The target is a bacterial Trm112 family protein.

Target sequence: MALQPWFAQLLVCPESKKPLIYFRDENFLFCPDSKLKYRIEDDIPVLLVDEAERLSDERVAELLAAAREQGLVS

Starting antibody Fv, numbered sequentially along its heavy (H:) and light (L:) chains: VH: EVQLLESGGGLVQPGGSLRLSCAASGFTFRRYIMSWVRQAPGKGLEWVSAIFSGGGSTYYADSVKGRFTISRDNSKNTLYLQMNSLRAEDTAVYYCARVLKSNLGSFDLWGRGTLVTVSS VL: QSVLTQPPSVSAAPGQKVTISCSGSSSKSKDAVISWYQQLPGTAPKLLIYDNNKRPSGIPDRFSGSKSGTSATLGITGLQTGDEADYYCGTFDISLRVTVFGGGTKLTVL

Computed backbone of the complex, before any changes:
Amino acid sequence: MALQPWFAQLLVCPESKKPLIYFRDENFLFCPDSKLKYRIEDDIPVLLVDEAERLSDERVAELLAAAREQGLVS
Amino acid sequence: EVQLLESGGGLVQPGGSLRLSCAASGFTFRRYIMSWVRQAPGKGLEWVSAIFSGGGSTYYADSVKGRFTISRDNSKNTLYLQMNSLRAEDTAVYYCARVLKSNLGSFDLWGRGTLVTVSS
Amino acid sequence: QSVLTQPPSVSAAPGQKVTISCSGSSSKSKDAVISWYQQLPGTAPKLLIYDNNKRPSGIPDRFSGSKSGTSATLGITGLQTGDEADYYCGTFDISLRVTVFGGGTKLTVL
């Protein structure tokens, strides 16, 4: 189930302390600074670094480009 | 058994500090958003603060912002509230509460509370 | 700012029905959902209703909730003397980004 946009705006990466980027259609949270992808399970963001997916630099660049295209970042 | 148990309350002078603890058991504490809610004697419920599972996102009522710090230690299944610059109006029973999934206004598990009295 | 307003008290006889209202600036958003809590004397609050009208496991169906526009209502039917308690509504205020409670309603069962 997708997070409400206002709820997603509250979310901060536990490692970098920076705002998370929410990809609504794919239903995950992304931190470009820490290169981490966080899943959502039962409508709960799983904001745990040891359970996050660590991303390659290439994947981070791809997600940043997608976020800019979708207007999720400036 | 699923439970929350607060501790650390007591009598403190205005301007003092106090640290509350909340021990969680019987559920996967690290996965939940947790909150503190207080109730002054004879008064209603007042939300104080919330913290997300990884500790990155924290939120505070205006009345405590800058004076109180919510934190958690997921390895110890413990929620904390550091209270600094305490005032008489902070006198209350402080409840530890578990947020129902991502419903920030719903608390499906409550501790018994710990009393903080701020008096000279 | 008065963010959620409840009547200070309500009363009814055993076996009857009572309703408790909750409304204010924090319940205005269509995305805002209301929860309700019972606080028996000397105890911690207990969740009765979440997401406007859903009951947690173990809450009897004589407790009901609804939200219409900015106003929410808790209904209690078949009143029992054990229902004598304080009742609070609560919500997350999306614009203020804080959780808020109503001022509470004291229910007396006469």
């Amino acid at each position: 189930m997708a997070l409400q946009p206002w709820f997603a705006q509250l979310l901060v990466c536990p490692e970098s302390k920076k705002p998370l980027i929410y990809f609504r259609d794919e239903n995950f949270l992304f931190c470009p600074d820490s290169k981490l992808k966080y899943r959502i399970e039962d409508d709960i963001p799983v904001l745990l670094v040891d359970e996050a997916e660590r991303l390659s630099d290439e994947r981070v660049a791809e997600l940043l480009a997608a976020a800019r295209e979708q207007g999720l970042v400036s | 058994e699923v439970q929350l148990l607060e501790s650390g309350g007591g009598l403190v002078q205005p301007g003092g500090s106090l640290r509350l603890s909340c021990a969680a058991s019987g559920f996967t504490f690290r996965r939940y958003i947790m909150s503190w809610v207080r109730q002054a004697p004879g008064k209603g419920l007042e939300w104080v603060s919330a913290i997300f599972s990884g500790g990155g996102s924290t939120y505070y009522a205006d009345s405590v912002k800058g004076r109180f710090t919510i934190s958690r230690d997921n390895s110890k299944n413990t929620l904390y509230l550091q209270m600094n610059s305490l005032r008489a109006e902070d006198t209350a029973v402080y409840y530890c509460a578990r947020v129902l999934k991502s419903n920030l206004g719903s608390f499906d598990l409550w501790g018994r509370g710990t009393l903080v009295t701020v008096s000279s | 700012q008065s963010v959620l307003t409840q009547p200070p008290s309500v009363s009814a006889a055993p076996g009857q029905k009572v309703t408790i209202s909750c409304s204010g600036s924090s319940s205005k958003s269509k995305d805002a959902v209301i929860s309700w809590y019972q606080q028996l004397p000397g105890t911690a609050p207990k969740l009765l209703i979440y997401d406007n009208n859903k009951r947690p496991s173990g809450i009897p169906d004589r407790f009901s909730g609804s939200k219409s526009g900015t106003s929410a209502t808790l209904g209690i039917t078949g009143l029992q003397t054990g229902d004598e308690a304080d009742y609070y509504c609560g919500t997350f205020d999306i614009s203020l980004r804080v959780t808020v409670f109503g001022g509470g309603t004291k229910l007396t069962v006469l």

All structures and outcomes here are computed predictions, not measurements.

The first design combines H:G54P, H:G56L and H:S57M, and the model says they strengthen the interface. In CDR-H2, H:P54 trades a backbone hydrogen bond with the target's L47 for packing against P14 and L47. H:L56 reaches V12 and K17, which glycine only grazed. H:M57 gives up serine's hydrogen bonds to the L10 and V12 backbone and lies across L10, L11 and V12.

Elsewhere, H:Y32, H:I33 and H:K101 gain contacts with I44, F7 and D43 respectively, while L:R97 loses its hydrogen bond to Q9. Covering nonpolar surface seems to outweigh the lost bonds, though no single mutation can take the credit. All three are carried forward.

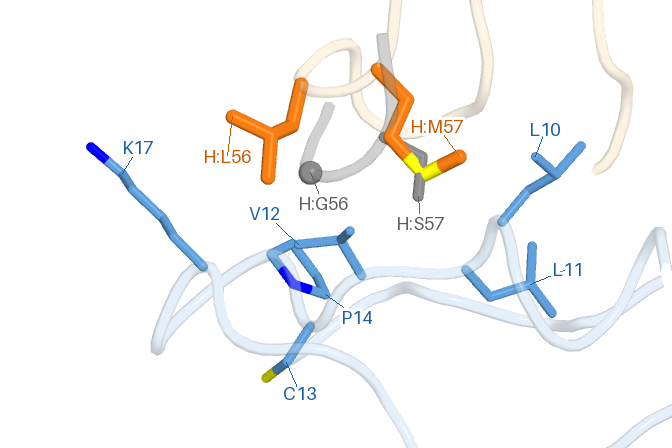
H:S57M and H:G56L beside target L10 to P14 and K17, with old side chains gray, new ones orange and target residues blue. Each close-up shows one of several predicted models, with close polar atoms joined by dashes; the text follows the consensus of the predictions, so the two can differ.

With H:L56D, H:S102D and L:F92M, predicted target engagement falls far below that of the best design so far. The model cannot place the antibody reliably, so only the old contacts offer clues. H:S102 touched F7 and hydrogen-bonded to the D43 backbone, where an aspartate risks charge repulsion. The other mutations put charge beside V12 and remove an aromatic partner of W6.

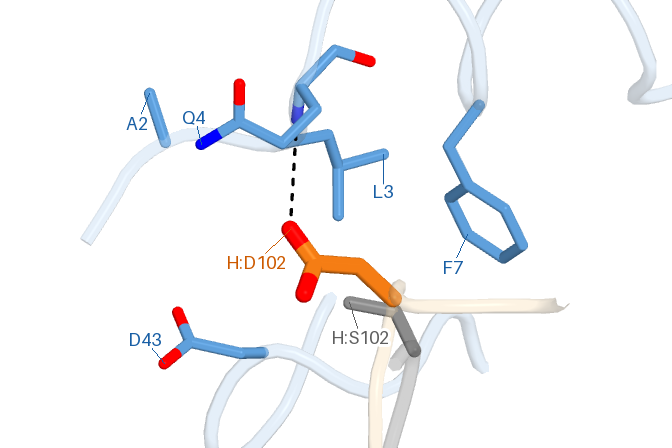
H:S102D with target L3, F7 and D43.

From what the model says, H:R31K, H:L104D and L:F92Y likely diminish binding greatly, leaving no dependable pose. H:R31 formed salt bridges with E41 and E51, and L:F92 rested on W6. The chemically harshest change is in CDR-H3, where aspartate replaces a leucine lying against W6 and F7. Burying charge against those rings would be costly.

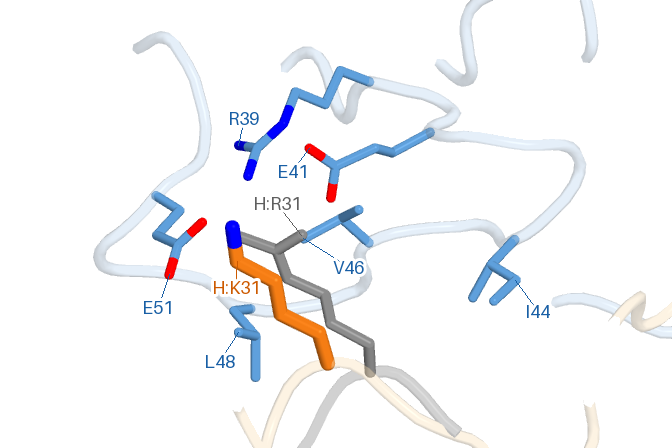
H:R31K among target R39, E41, V46 and E51.

The H:M57R, H:L104N and L:I94L form is predicted to grip the target far less tightly, again without a settled pose. Two nonpolar contacts become charged or polar: H:M57 on L10 to V12, and H:L104 on W6 and F7. That mismatch is a plausible cause, though the change in branching at L:I94, beside W6, may contribute.

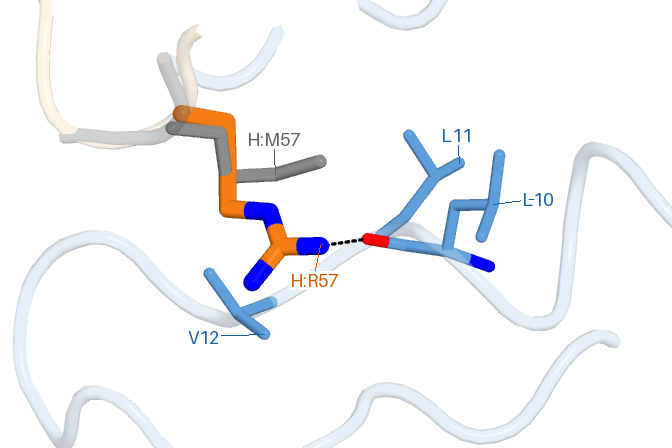
H:M57R beside target L10, L11 and V12.

There is reason to expect that H:R31K, H:F52Y and H:P54A make binding much weaker. Each looks modest, yet no convincing complex emerges. Tyrosine adds a hydroxyl where H:F52 meets F7 and L11, alanine offers P14 and L47 less surface than proline, and lysine alters the reach toward E41 and E51. Their effects cannot be separated.

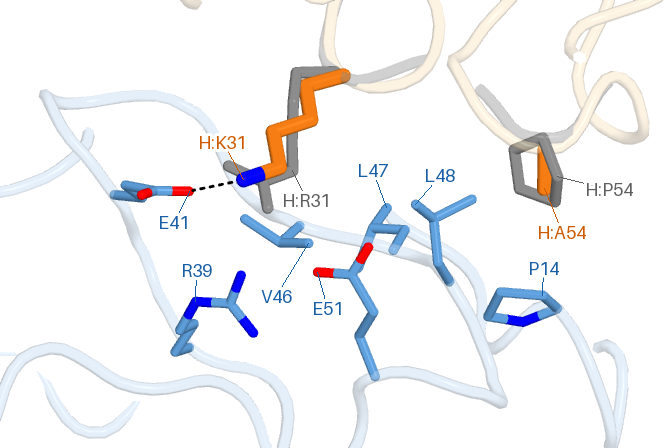
H:R31K and H:P54A with target P14, E41, L47 and E51.

The model says L:D31E and L:I94L weaken the interface. Both positions, in CDR-L1 and CDR-L3 respectively, touch W6 before and after, so the contacts do not explain the decline.

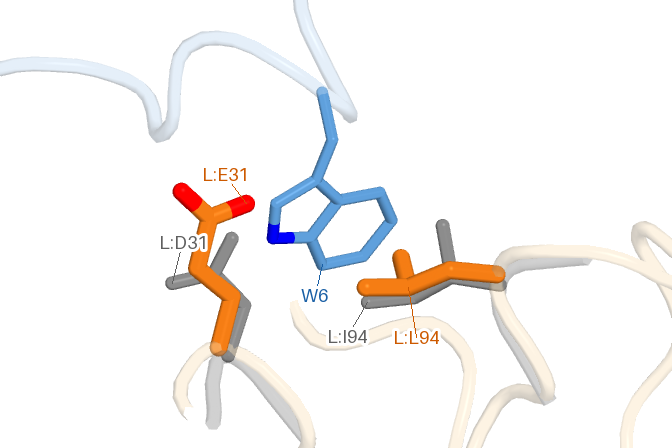
L:I94L and L:D31E around target W6.

The predicted effect of H:L56G and H:K101Y is sharply reduced engagement. Glycine gives up leucine's hold on V12 and K17. Tyrosine keeps I44 and reaches F7 and P45, but abandons the acidic D42 and D43, natural neighbors for lysine. H:P54 also loses L47, and H:S102 loses both F7 and its hydrogen bond to D43, suggesting that both loops sit less well.

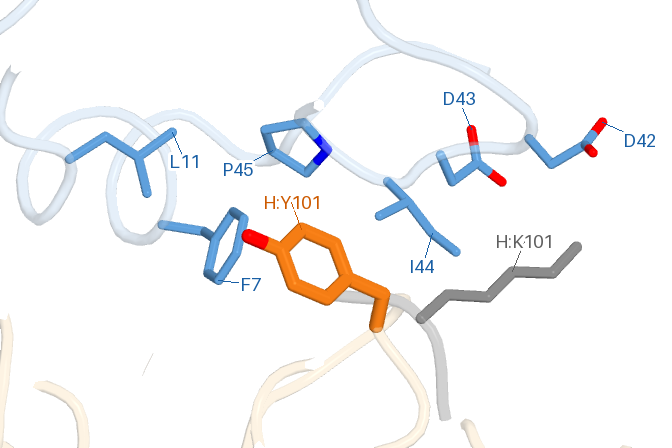
H:K101Y with target F7 and D42 to P45.

According to the model, H:R31M, H:P54W and H:K101E likely cut binding severely, and the antibody's position becomes uncertain. Glutamate brings negative charge toward D42 and D43, tryptophan may crowd the spot proline fills by P14 and L47, and methionine cannot keep arginine's salt bridges.

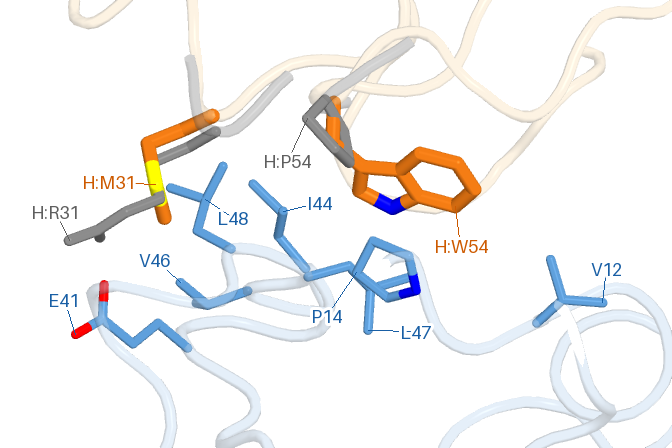
H:R31M and H:P54W with target P14, E41, V46 and L47.

The H:R31S and L:F92P form should, by prediction, hold the target much less tightly. No reliable pose is found. Serine probably loses arginine's packing on V46 along with its salt bridges, while proline removes a ring from W6 and may distort CDR-L3.

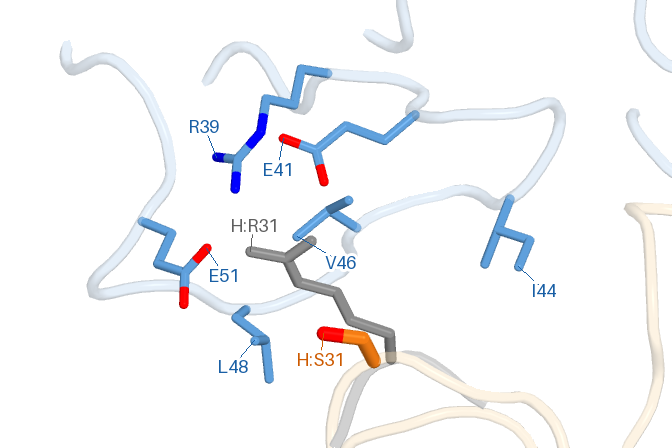
H:R31S near target E41, V46 and E51.

H:F52V and L:D31Y are expected to make binding weaker. L:Y31 still touches W6, but H:V52 no longer reaches F7 and L11 and only brushes L47. Valine is nonpolar too, so the likely lesson is that this position also needs size.

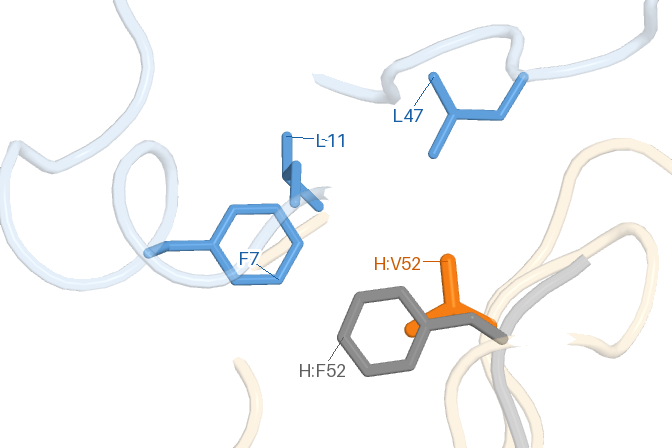
H:F52V with target F7, L11 and L47.

The model says H:R31K, H:S102P and L:I94L weaken the interface greatly, with no trustworthy pose. Proline lacks both a hydroxyl and a backbone NH, so it cannot donate a hydrogen bond to the D43 backbone as H:S102 can. The other two mutations, facing E41 and E51 and touching W6, have only appeared in combinations and remain possible contributors.

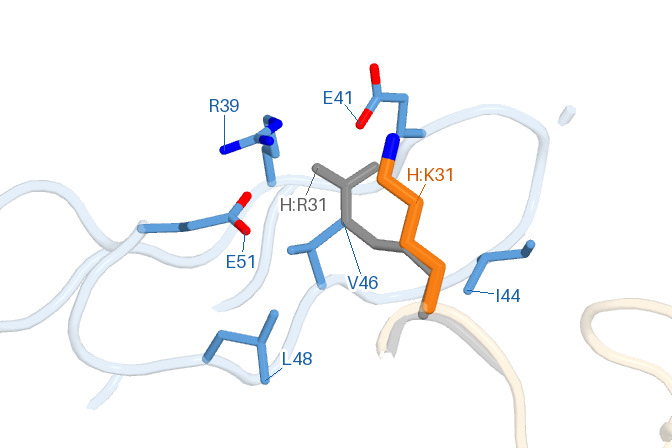
H:R31K, laid onto the earlier design's pose, near target E41, V46 and E51.

With H:R31I and H:Y59F, predicted engagement improves on the best design so far. In CDR-H1, isoleucine surrenders the salt bridges to E41 and E51, but escapes the like charge of R39 and packs on I44 as well as V46. H:F59 settles against L10, which tyrosine only skimmed. Although H:R30 now lies near R39, the trade appears worthwhile, and arginine's salt bridges at H:31 prove dispensable in this pairing. Both mutations are carried forward.

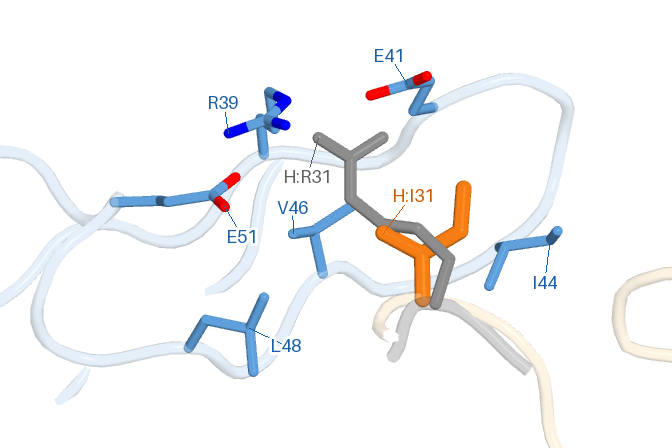
H:R31I among target R39, E41, I44, V46 and E51.

From the model, H:I31L and H:K101L likely diminish binding greatly. H:L31 keeps V46 but loses I44, hinting that isoleucine's shape matters. H:L101 still touches D43 and I44 but loses the salt bridge that lysine now makes with D42. Moving H:R30 away from R39 evidently does not compensate.

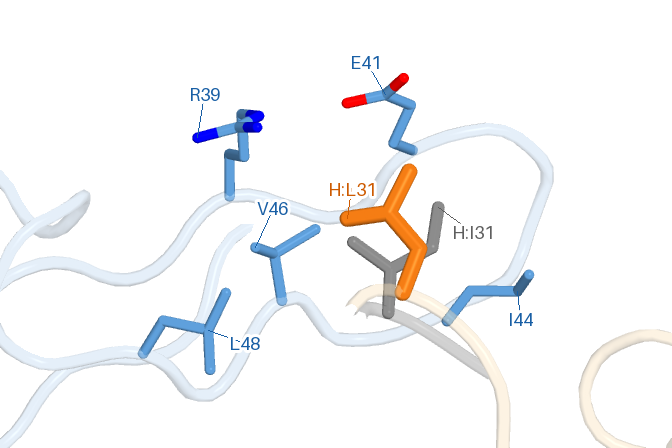
H:I31L with target I44 and V46.

The H:Y32Q and L:R97N form is predicted to grip about as tightly as the best design so far, and is not carried forward. The new side chains only graze I44 and L10 respectively, where the old ones packed. Those contacts seem secondary, perhaps because H:I31 and H:M57 cover the same residues.

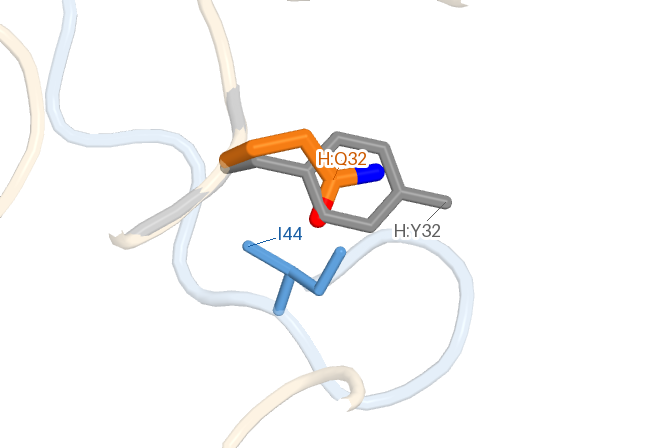
H:Y32Q beside target I44.

There is reason to expect that H:L104F and L:D31Y make binding weaker. H:F104 keeps W6 and F7 and adds L10, while L:Y31, like the aspartate, hardly meets W6. The contacts do not account for the loss, but an added contact is clearly no guarantee of improvement.

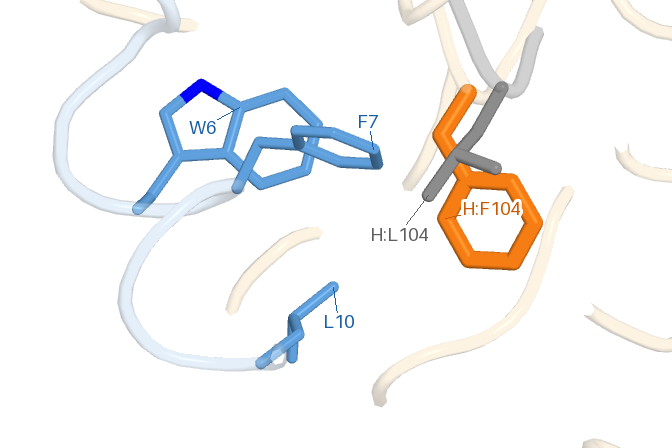
H:L104F with target W6, F7 and L10.

The best design overall carries H:R31I, H:G54P, H:G56L, H:S57M and H:Y59F. Its modelled interface is confident and far better than the starting one.

Final sequence: VH: EVQLLESGGGLVQPGGSLRLSCAASGFTFRIYIMSWVRQAPGKGLEWVSAIFSPGLMTFYADSVKGRFTISRDNSKNTLYLQMNSLRAEDTAVYYCARVLKSNLGSFDLWGRGTLVTVSS VL: QSVLTQPPSVSAAPGQKVTISCSGSSSKSKDAVISWYQQLPGTAPKLLIYDNNKRPSGIPDRFSGSKSGTSATLGITGLQTGDEADYYCGTFDISLRVTVFGGGTKLTVL

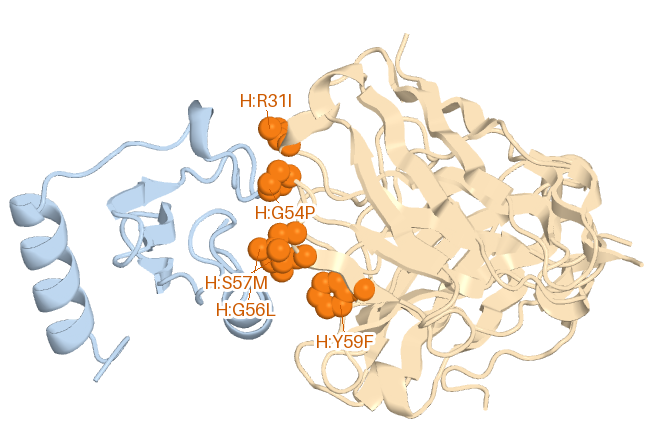
The final complex, with the target pale blue, the binder pale orange and side chains that differ from the start as orange spheres.

The predictions favor well-fitted nonpolar side chains over most of this site. The target's helical W6, F7 and L10 suit H:F52, H:F59, H:L104, L:F92 and L:I94. The stretch from L10 to P14, together with L47, suits H:P54, H:L56 and H:M57, while I44 and V46 suit H:I31. The favored polar contacts lie at the acidic residues: H:K101 with D42, H:S102 with the D43 backbone, and H:R30 with E51.

Because mutations came in groups, the cautions are inferences. The predictions argue against negative charge near D42 and D43, polar replacements at H:57 or H:104, and shrinking H:F52 or H:L56. Even swaps between leucine and isoleucine deserve care, since shape appears to matter alongside hydrophobicity.